# Shaping a minibinder for an Asgard nickel-responsive regulator

The starting design is a 92-residue minibinder that lays its single strand along the edge of the target's β-sheet and rests a helix across the sheet's face. The target is a putative nickel-responsive regulator from the Asgard group.

Target sequence: MVLKRFGVSIPEDLLKDFDRQVEERGYVGRSEALRDAMRLYISQYDWESGKKQVTASLNIVYSHKPKVMADLIKVQHSSEAHVISTVHVHISKTHCLEVITLRGSKEAILKLANTISGITGIEYSRLFTFSLPDDNNVHTHSH

Starting binder: SKDEEEAKKSDVELRLNEPKFTLEQLAFVLMLAIAATKEVARKFKLSKVVFRRIVEELAEELRKGARRFGLEKELLRRIEAVKRQGERFLAQ

Folding the sequences together gives this model.
């Protein structure tokens, strides 16, 4: 990973608020937090511009019933979007929260999200674009 | 029907479908999960006991993942920050 340095002028109140978020979220320092903020900004642009590969998070709440779970598995298996990670949370004996991070075309991600939101038993769904920190900076040659 | 799911007494499961994850990627996945849990807790009015348990289990899943990749020490600040965020949310 090749690091570059640059300087910026930041309004004092904005920087104070940013530093609070750096500490609250457990970042090592400003640079790590700024990289995340820059990735988020770029990801929103990539989504709006129709870049071939984008990332997103799909958050759903659903009834813990065999048919709902079977429909979810089937739709994910047939999707062209790639599932990067899944966090599954039993929020009660009857309901689950699932946070699904996705990589793919905007069209594939929207198709999956729309199909899931239409499954009987899905009570909440929210899709939004995110950028995972690029692991190429850790394991690949520089570009 | 499947009693072995309850035998583990875990409310949280993390699945990572990539062969490698960086420190920043693991922390980001946890941040997404915490943000989603906070939003759902408000909307579905989760009890404080349930919310606290979910936050603790999310932190433990990150610790397990970090240990697996040799990153536990580097992620300690993020794990503790997650717990603090949970307590601040509950205080509201």
């Amino acid at each position: 990973m090749v690091l570059k340095r640059f300087g910026v002028s930041i309004p004092e109140d904005l920087l104070k608020d940013f530093d609070r978020q750096v500490e609250e979220r457990g970042y090592v320092g400003r640079s790590e937090a700024l990289r995340d903020a820059m990735r988020l900004y770029i990801s929103q642009y990539d989504w709006e511009s129709g870049k071939k590969q984008v990332t997103a998070s799909l958050n759903i709440v659903y009834s813990h019933k065999p048919k709902v779970m079977a429909d979810l598995i089937k739709v994910q298996h047939s999707s062209e979007a790639h599932v990067i990670s899944t966090v599954h949370v039993h929020i009660s004996k009857t309901h689950c929260l699932e946070v699904i991070t996705l990589r793919g075309s905007k069209e594939a991600i929207l198709k999956l999200a729309n199909t899931i939101s239409g499954i009987t038993g899905i009570e909440y769904s929210r899709l939004f674009t995110f950028s995972l920190p690029d692991d190429n900076n850790v394991h690949t040659h520089s570009h | 029907s499947k009693d072995e799911e309850e035998a583990k007494k875990s409310d949280v499961e993390l699945r990572l479908n990539e062969p490698k994850f960086t420190l920043e990627q693991l922390a980001f996945v946890l941040m997404l999960a915490i943000a989603a849990t906070k939003e759902v807790a408000r909307k579905f009015k989760l009890s404080k006991v349930v919310f606290r348990r979910i936050v603790e289990e999310l932190a433990e899943e990150l610790r397990k993942g970090a240990r697996r990749f040799g990153l536990e020490k580097e992620l300690l600040r993020r794990i503790e920050a997650v717990k603090r965020q949970g307590e601040r949310f509950l205080a509201q």

Binder residues 11 to 17 pair backbone to backbone with target I84 through H90. Helix 2 covers a largely hydrophobic surface including target V87, L97 and F130, while helix 4 reaches the polar patch around target R25 and E32.

All structures and outcomes here are model predictions, untested by experiment. Each variant edits the current lead, initially the starting binder, and is compared with it.

## 1. F28L and E39D

In helix 2, F28 rests on target F130 and P133, and E39 bonds with target Y124 and R126. Do F28L and E39D undermine that fit? No, the variant is predicted to keep pace, and a tie leaves the lead unchanged. L28 still meets target F130 and D39 keeps both partners, which probably explains the tolerance.

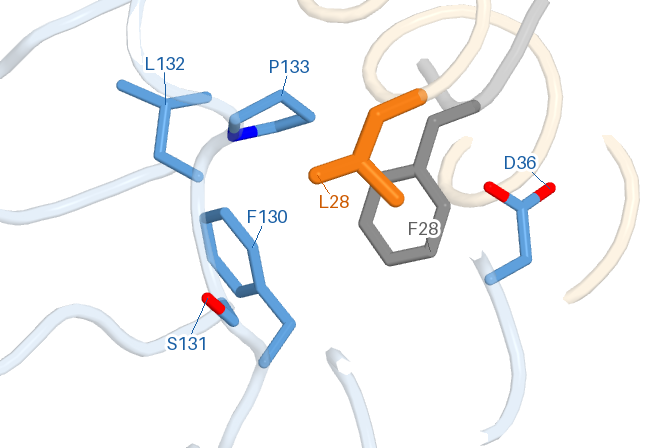
F28L beside target F130, L132 and P133, with the old side chain gray, the new one orange and target residues blue. Throughout, dashed lines are the polar contacts of just the one model drawn; the description keeps to bonds found in a majority of the models.

## 2. D11Y and V12Y

On the strand, D11 pairs with target H90 and V12 sits against target V89. Would D11Y with V12Y make a stronger or weaker candidate? Far weaker, the model suggests. Both contacts vanish, and the tyrosines only graze the target. Together, the rings may be too bulky for this strand pairing.

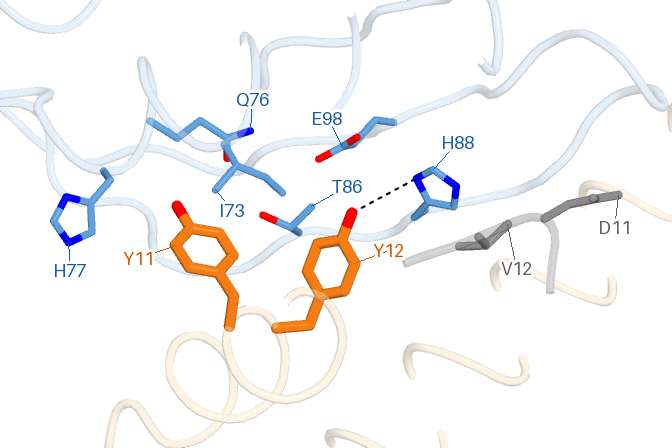
D11Y and V12Y near target I73, Q76, H88 and E98, with the old binder overlaid on the new pose.

## 3. L32Y and R78A

L32 in helix 2 touches target F128 and F130, while R78 in helix 4 meets target Y27 and salt-bridges to target E32. Is predicted binding better after L32Y and R78A? No, it's much worse. Y32 keeps its aromatic neighbours, but A78 loses contact. The missing bridge, crowding by tyrosine, or both could be responsible.

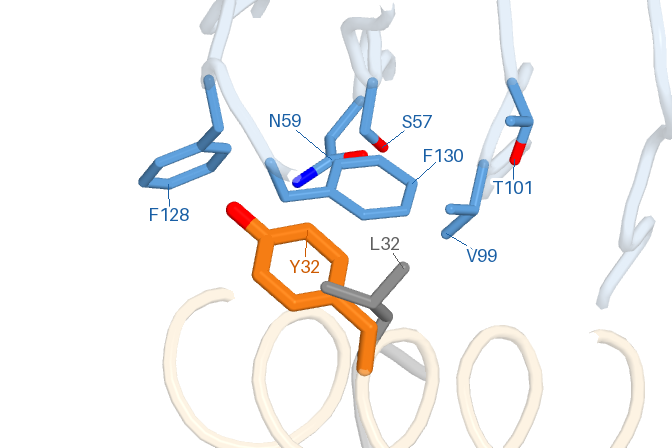
L32Y among target S57, F128 and F130.

## 4. D11P and L58V

D11 pairs with target H90, and L58 in helix 3 brushes target V87. If we make D11P and L58V, do we lose affinity? No, predicted affinity holds. V58 gives up little, and P11 keeps the backbone bond, presumably through its carbonyl, since proline has no amide hydrogen.

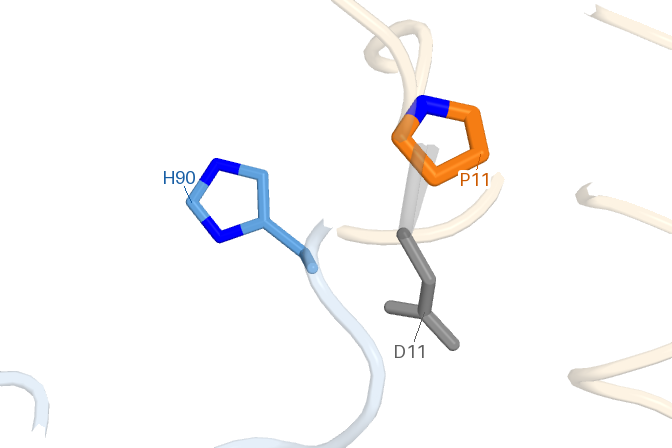
D11P beside target H90.

## 5. E18W and F21I

Loop residues E18 and F21 both lean on target I84, and E18 also bonds with target H82 and R103. Do E18W and F21I undermine this arrangement? Yes, badly, in the model. Neither newcomer holds a contact, and binder N17 loses its bond to target V83, suggesting that the pair unseats the loop.

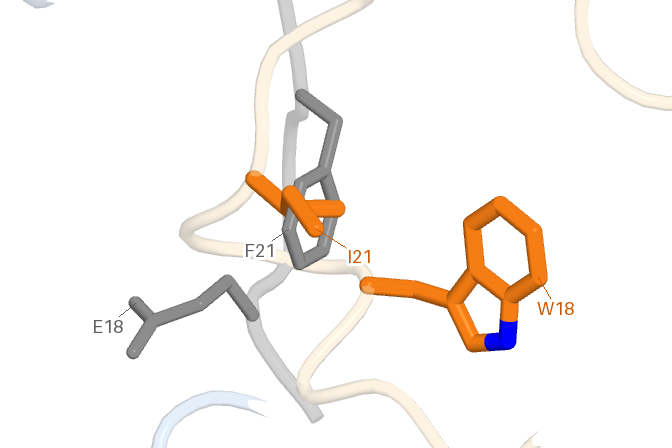
E18W and F21I, with the old binder overlaid on the new pose.

## 6. Q25W and A81Y

Q25 in helix 2 hydrogen-bonds to the backbone of target P133, and A81 in helix 4 touches target R25. Would Q25W with A81Y bind more strongly or more weakly? Far more weakly, by prediction. Y81 keeps its neighbour, while W25 settles against target I84, T101, F130 and L132. That packing may not repay the lost hydrogen bond, though Y81 could share the blame.

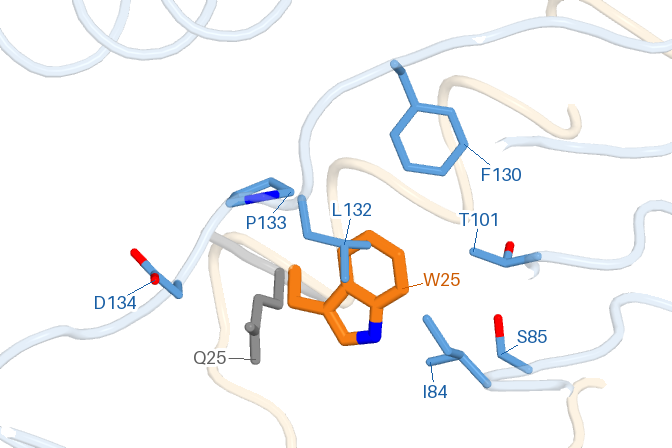
Q25W among target I84, F130, L132 and P133.

## 7. L32K and K43E

Along helix 2, L32 meets target F128 and F130, and K43 lies against target Y124. Is binding better after L32K and K43E? No, it is computed to be about the same. K32 has no stable partner and E43 only skims the tyrosine, so neither original contact appears essential.

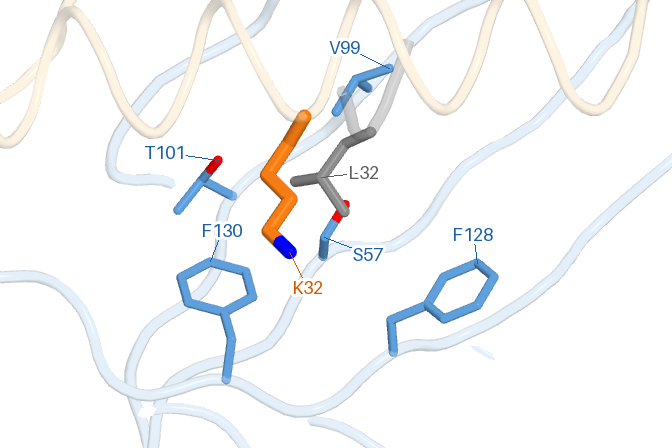
L32K near target F128 and F130.

## 8. E18R and Q85S

E18 bonds with target H82 and R103, while Q85 in helix 4 grazes target R25. Do E18R and Q85S cost affinity? No, it is expected to hold. S85 makes no lasting contact. R18 sits near the like-charged target R103, but a new salt bridge to target D135 may compensate.

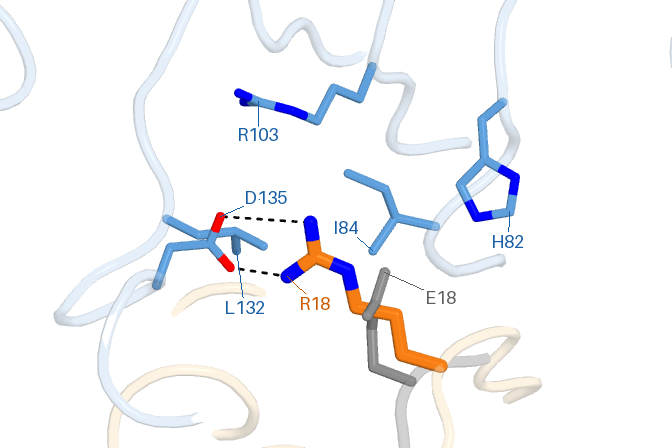
E18R with target I84, R103 and D135.

## 9. D11S

D11 both pairs with and rests against target H90. Does D11S undermine the strand's hold? No, the modelled variant keeps pace. Serine loses the packing but retains the backbone bond, which seems to be the part that matters.

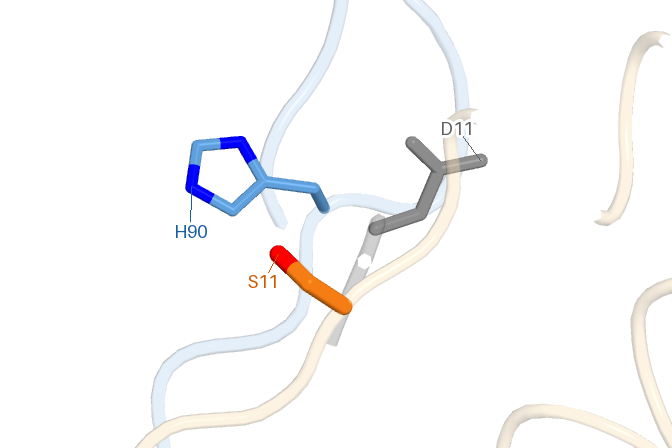
D11S beside target H90.

## 10. Q25R

Q25 touches target P133 and D135, bonding to the proline's backbone. Would Q25R be a stronger or weaker candidate? Neither; it is predicted to be equivalent. Arginine approaches the positive target R103 but preserves the hydrogen bond, which may be why it is tolerated.

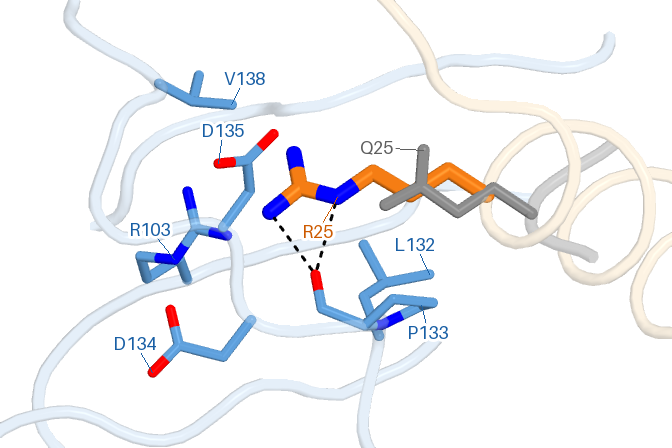
Q25R near target R103, P133 and D135.

## 11. M31R

M31 in helix 2 has no consistent contact with the target. Is binding better after M31R? Better, yes, in the model, and this variant becomes the current lead. R31 lies against target G26 and Y27 and forms salt bridges with target E32 and D36. The gain likely comes from giving that acidic pair a long, positively charged partner.

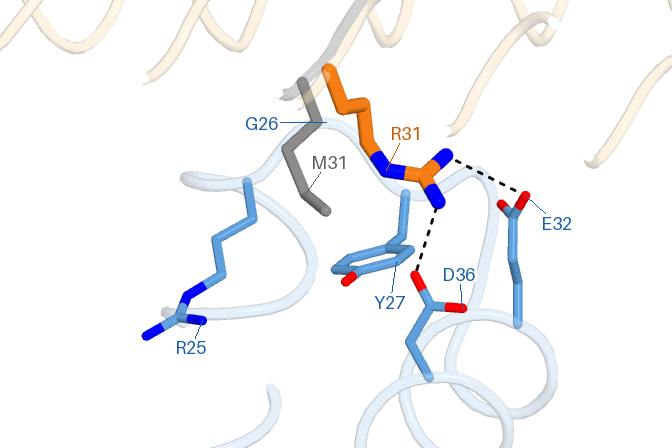
M31R with target G26, Y27, E32 and D36.

## 12. F21S

F21 rests its ring on target I84. If we make F21S, do we lose affinity? Yes, predicted affinity falls sharply. Serine loses the contact, the binder shifts, and the strand's contacts with target V89 and H90 disappear. A large hydrophobic residue in this loop may help position the whole binder.

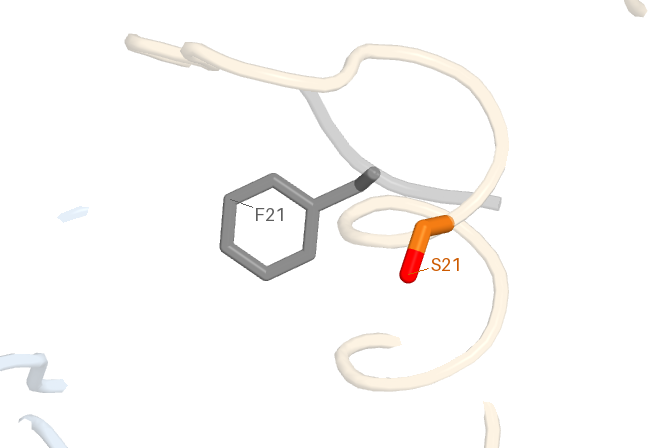
F21S, with the old binder overlaid on the new pose.

## 13. D11S and Q85A

D11 pairs with target H90, and Q85 now touches target R25 and G26. Do D11S and Q85A undermine the current lead? No, they are predicted to build on it, and both carry forward. S11 keeps the backbone bond, A85 meets target E24, and the binder's own E24 escapes nearby target acids. D11S alone was neutral earlier, hinting that alanine helps helix 4 settle, but Q85A is not isolated.

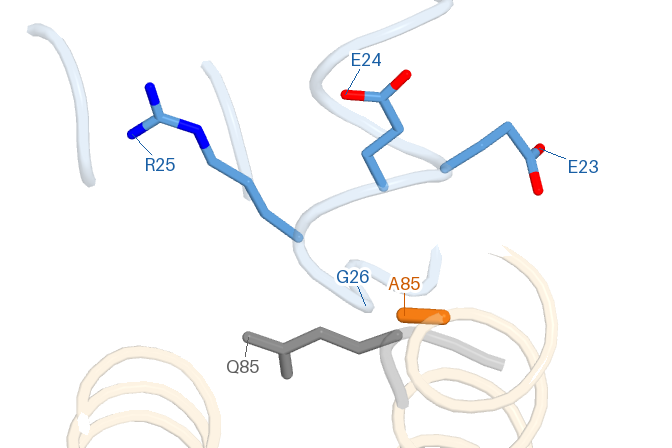
Q85A beside target E24, R25 and G26.

## 14. N17M and A85H

Loop residue N17 bonds to the backbones of target V83 and I84, and A85 touches target E24. Would N17M with A85H be stronger or weaker? Weaker, the model suggests. M17 loses the bond to target V83. H85 gains one to the target E24 backbone, but helix 4 loses contact with target G26 and V28. Either loss could matter.

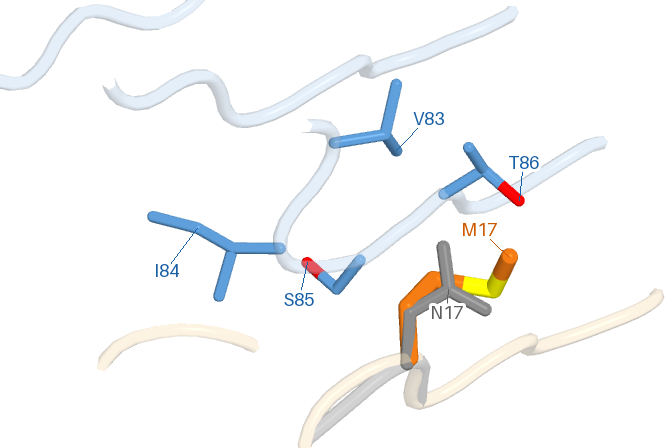
N17M beside target V83 and I84.

## 15. K9H and F21M

K9 in helix 1 lies against the like-charged target K93, and F21 against target I84. Is binding better after K9H and F21M? No, the prediction is essentially unchanged. H9 keeps its neighbour, while M21 has no stable contact. Contacts alone don't explain why methionine fares better than serine; perhaps its bulk still supports the loop.

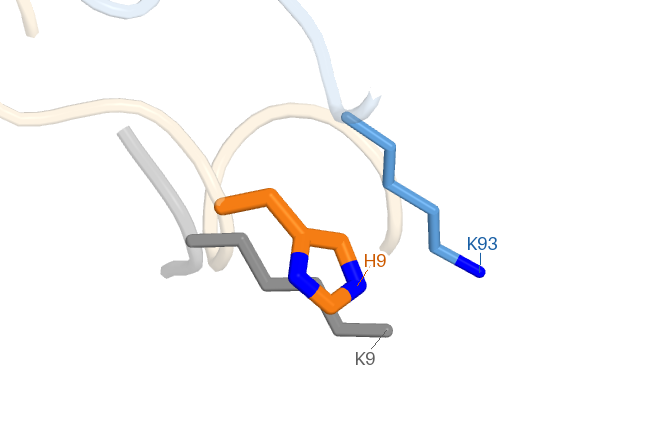
K9H beside target K93.

## 16. T22N and Q25W

Loop residue T22 bonds to target D134, and Q25 to the target P133 backbone. Do T22N and Q25W cost affinity? Yes, computed affinity drops steeply. N22 keeps its bond, whereas W25 loses its own and meets target I84, S85 and L132. Suspicion again falls on tryptophan, although it appears only alongside other edits.

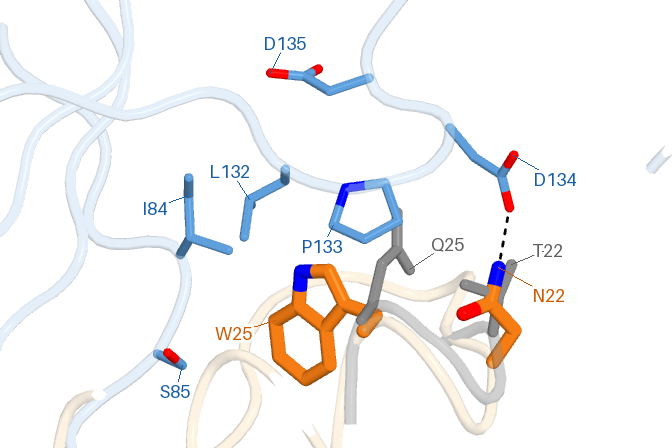
Q25W and T22N near target I84, L132, P133 and D134.

## 17. K9N

K9 places a positive charge beside target K93. Does K9N undermine the interface? No, it keeps pace in the model. Asparagine retains the contact without the charge, suggesting that repulsion between these flexible lysines costs little.

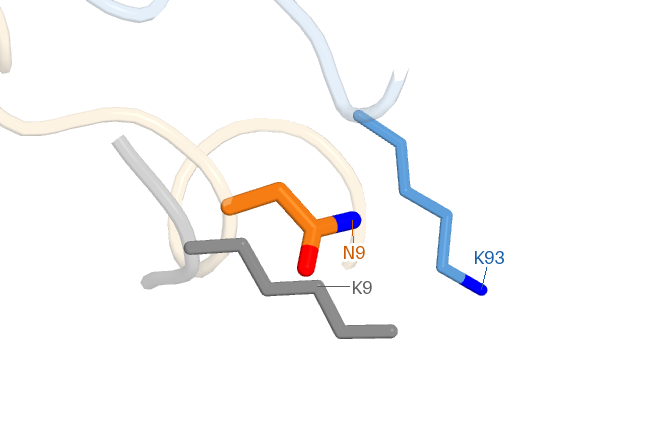
K9N beside target K93.

## 18. S10V and I34F

S10, just before the strand, brushes target H90, and I34 in helix 2 has no regular target partner. Would S10V with I34F be stronger or weaker? Stronger, by prediction, and both edits join the current lead. F34 reaches target R25, while V10 only skims target H90 and I91. A ring against arginine is a plausible benefit, but neither edit is tested alone.

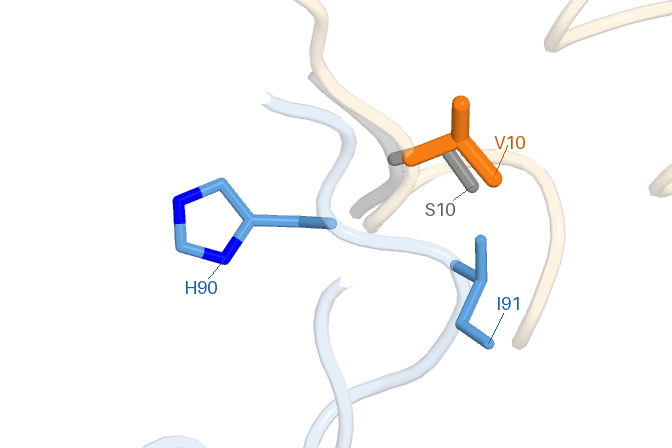
S10V near target H90 and I91.

## 19. E13D and N17I

Strand residue E13 pairs with target H88, and N17 bonds to target V83 and I84. Is binding better after E13D and N17I? No, it is predicted to stay level, so the lead stands. Both keep their backbone pairing, and I17 trades the bond to target V83 for packing. That bond thus seems dispensable, pointing tentatively to A85H in variant 14.

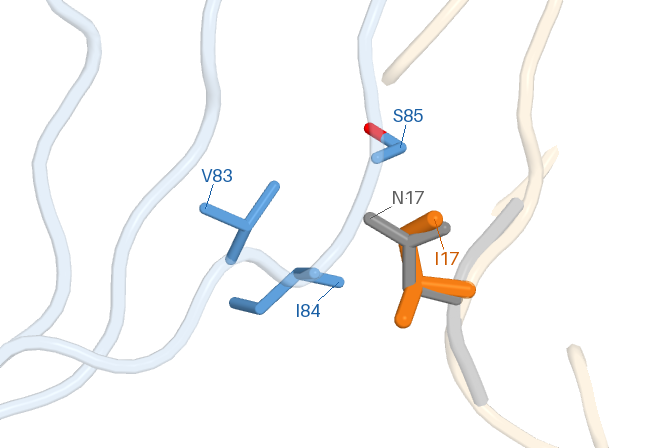
N17I beside target V83 and I84.

## What this target wants

The best design is variant 18, which carries S10V, D11S, M31R, I34F and Q85A. It is predicted to bind far better than the start, with a confidently modelled interface.

Final binder: SKDEEEAKKVSVELRLNEPKFTLEQLAFVLRLAFAATKEVARKFKLSKVVFRRIVEELAEELRKGARRFGLEKELLRRIEAVKRAGERFLAQ

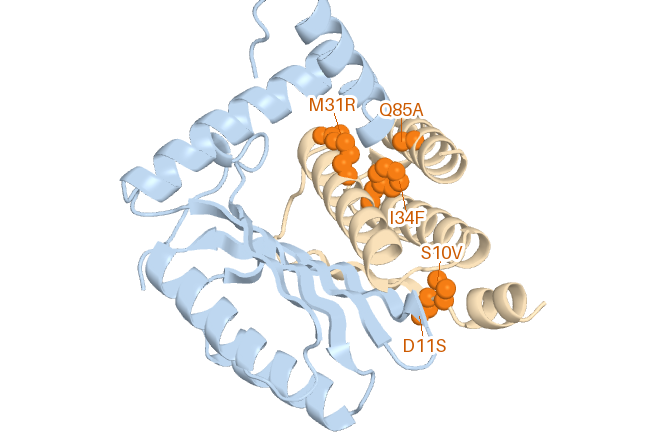
The final complex, with the target pale blue, the binder pale orange and side chains that differ from the start as orange spheres.

The predictions favor a binder strand whose positions 11, 13, 15 and 17 pair with the target's sheet edge. Side chains at 11, 13 and 17 can vary while that pairing survives. Binder V12, A33, A36, V40 and F44 supply hydrophobic cover for the sheet, though their individual contributions are untested. Position 28 accepts phenylalanine or leucine, and 39 accepts either acid opposite target R126.

The clearest predicted gain is arginine at 31, facing target E32 and D36. The models also favor a large hydrophobic residue at 21 and a side chain at 25 that can hydrogen-bond to the target P133 backbone. Paired edits give more tentative support to an aromatic ring at 34, arginine at 78 and a small residue at 85.

The choices to avoid are serine at 21, tyrosines at both 11 and 12, E18W with F21I, L32Y with R78A, and probably tryptophan at 25.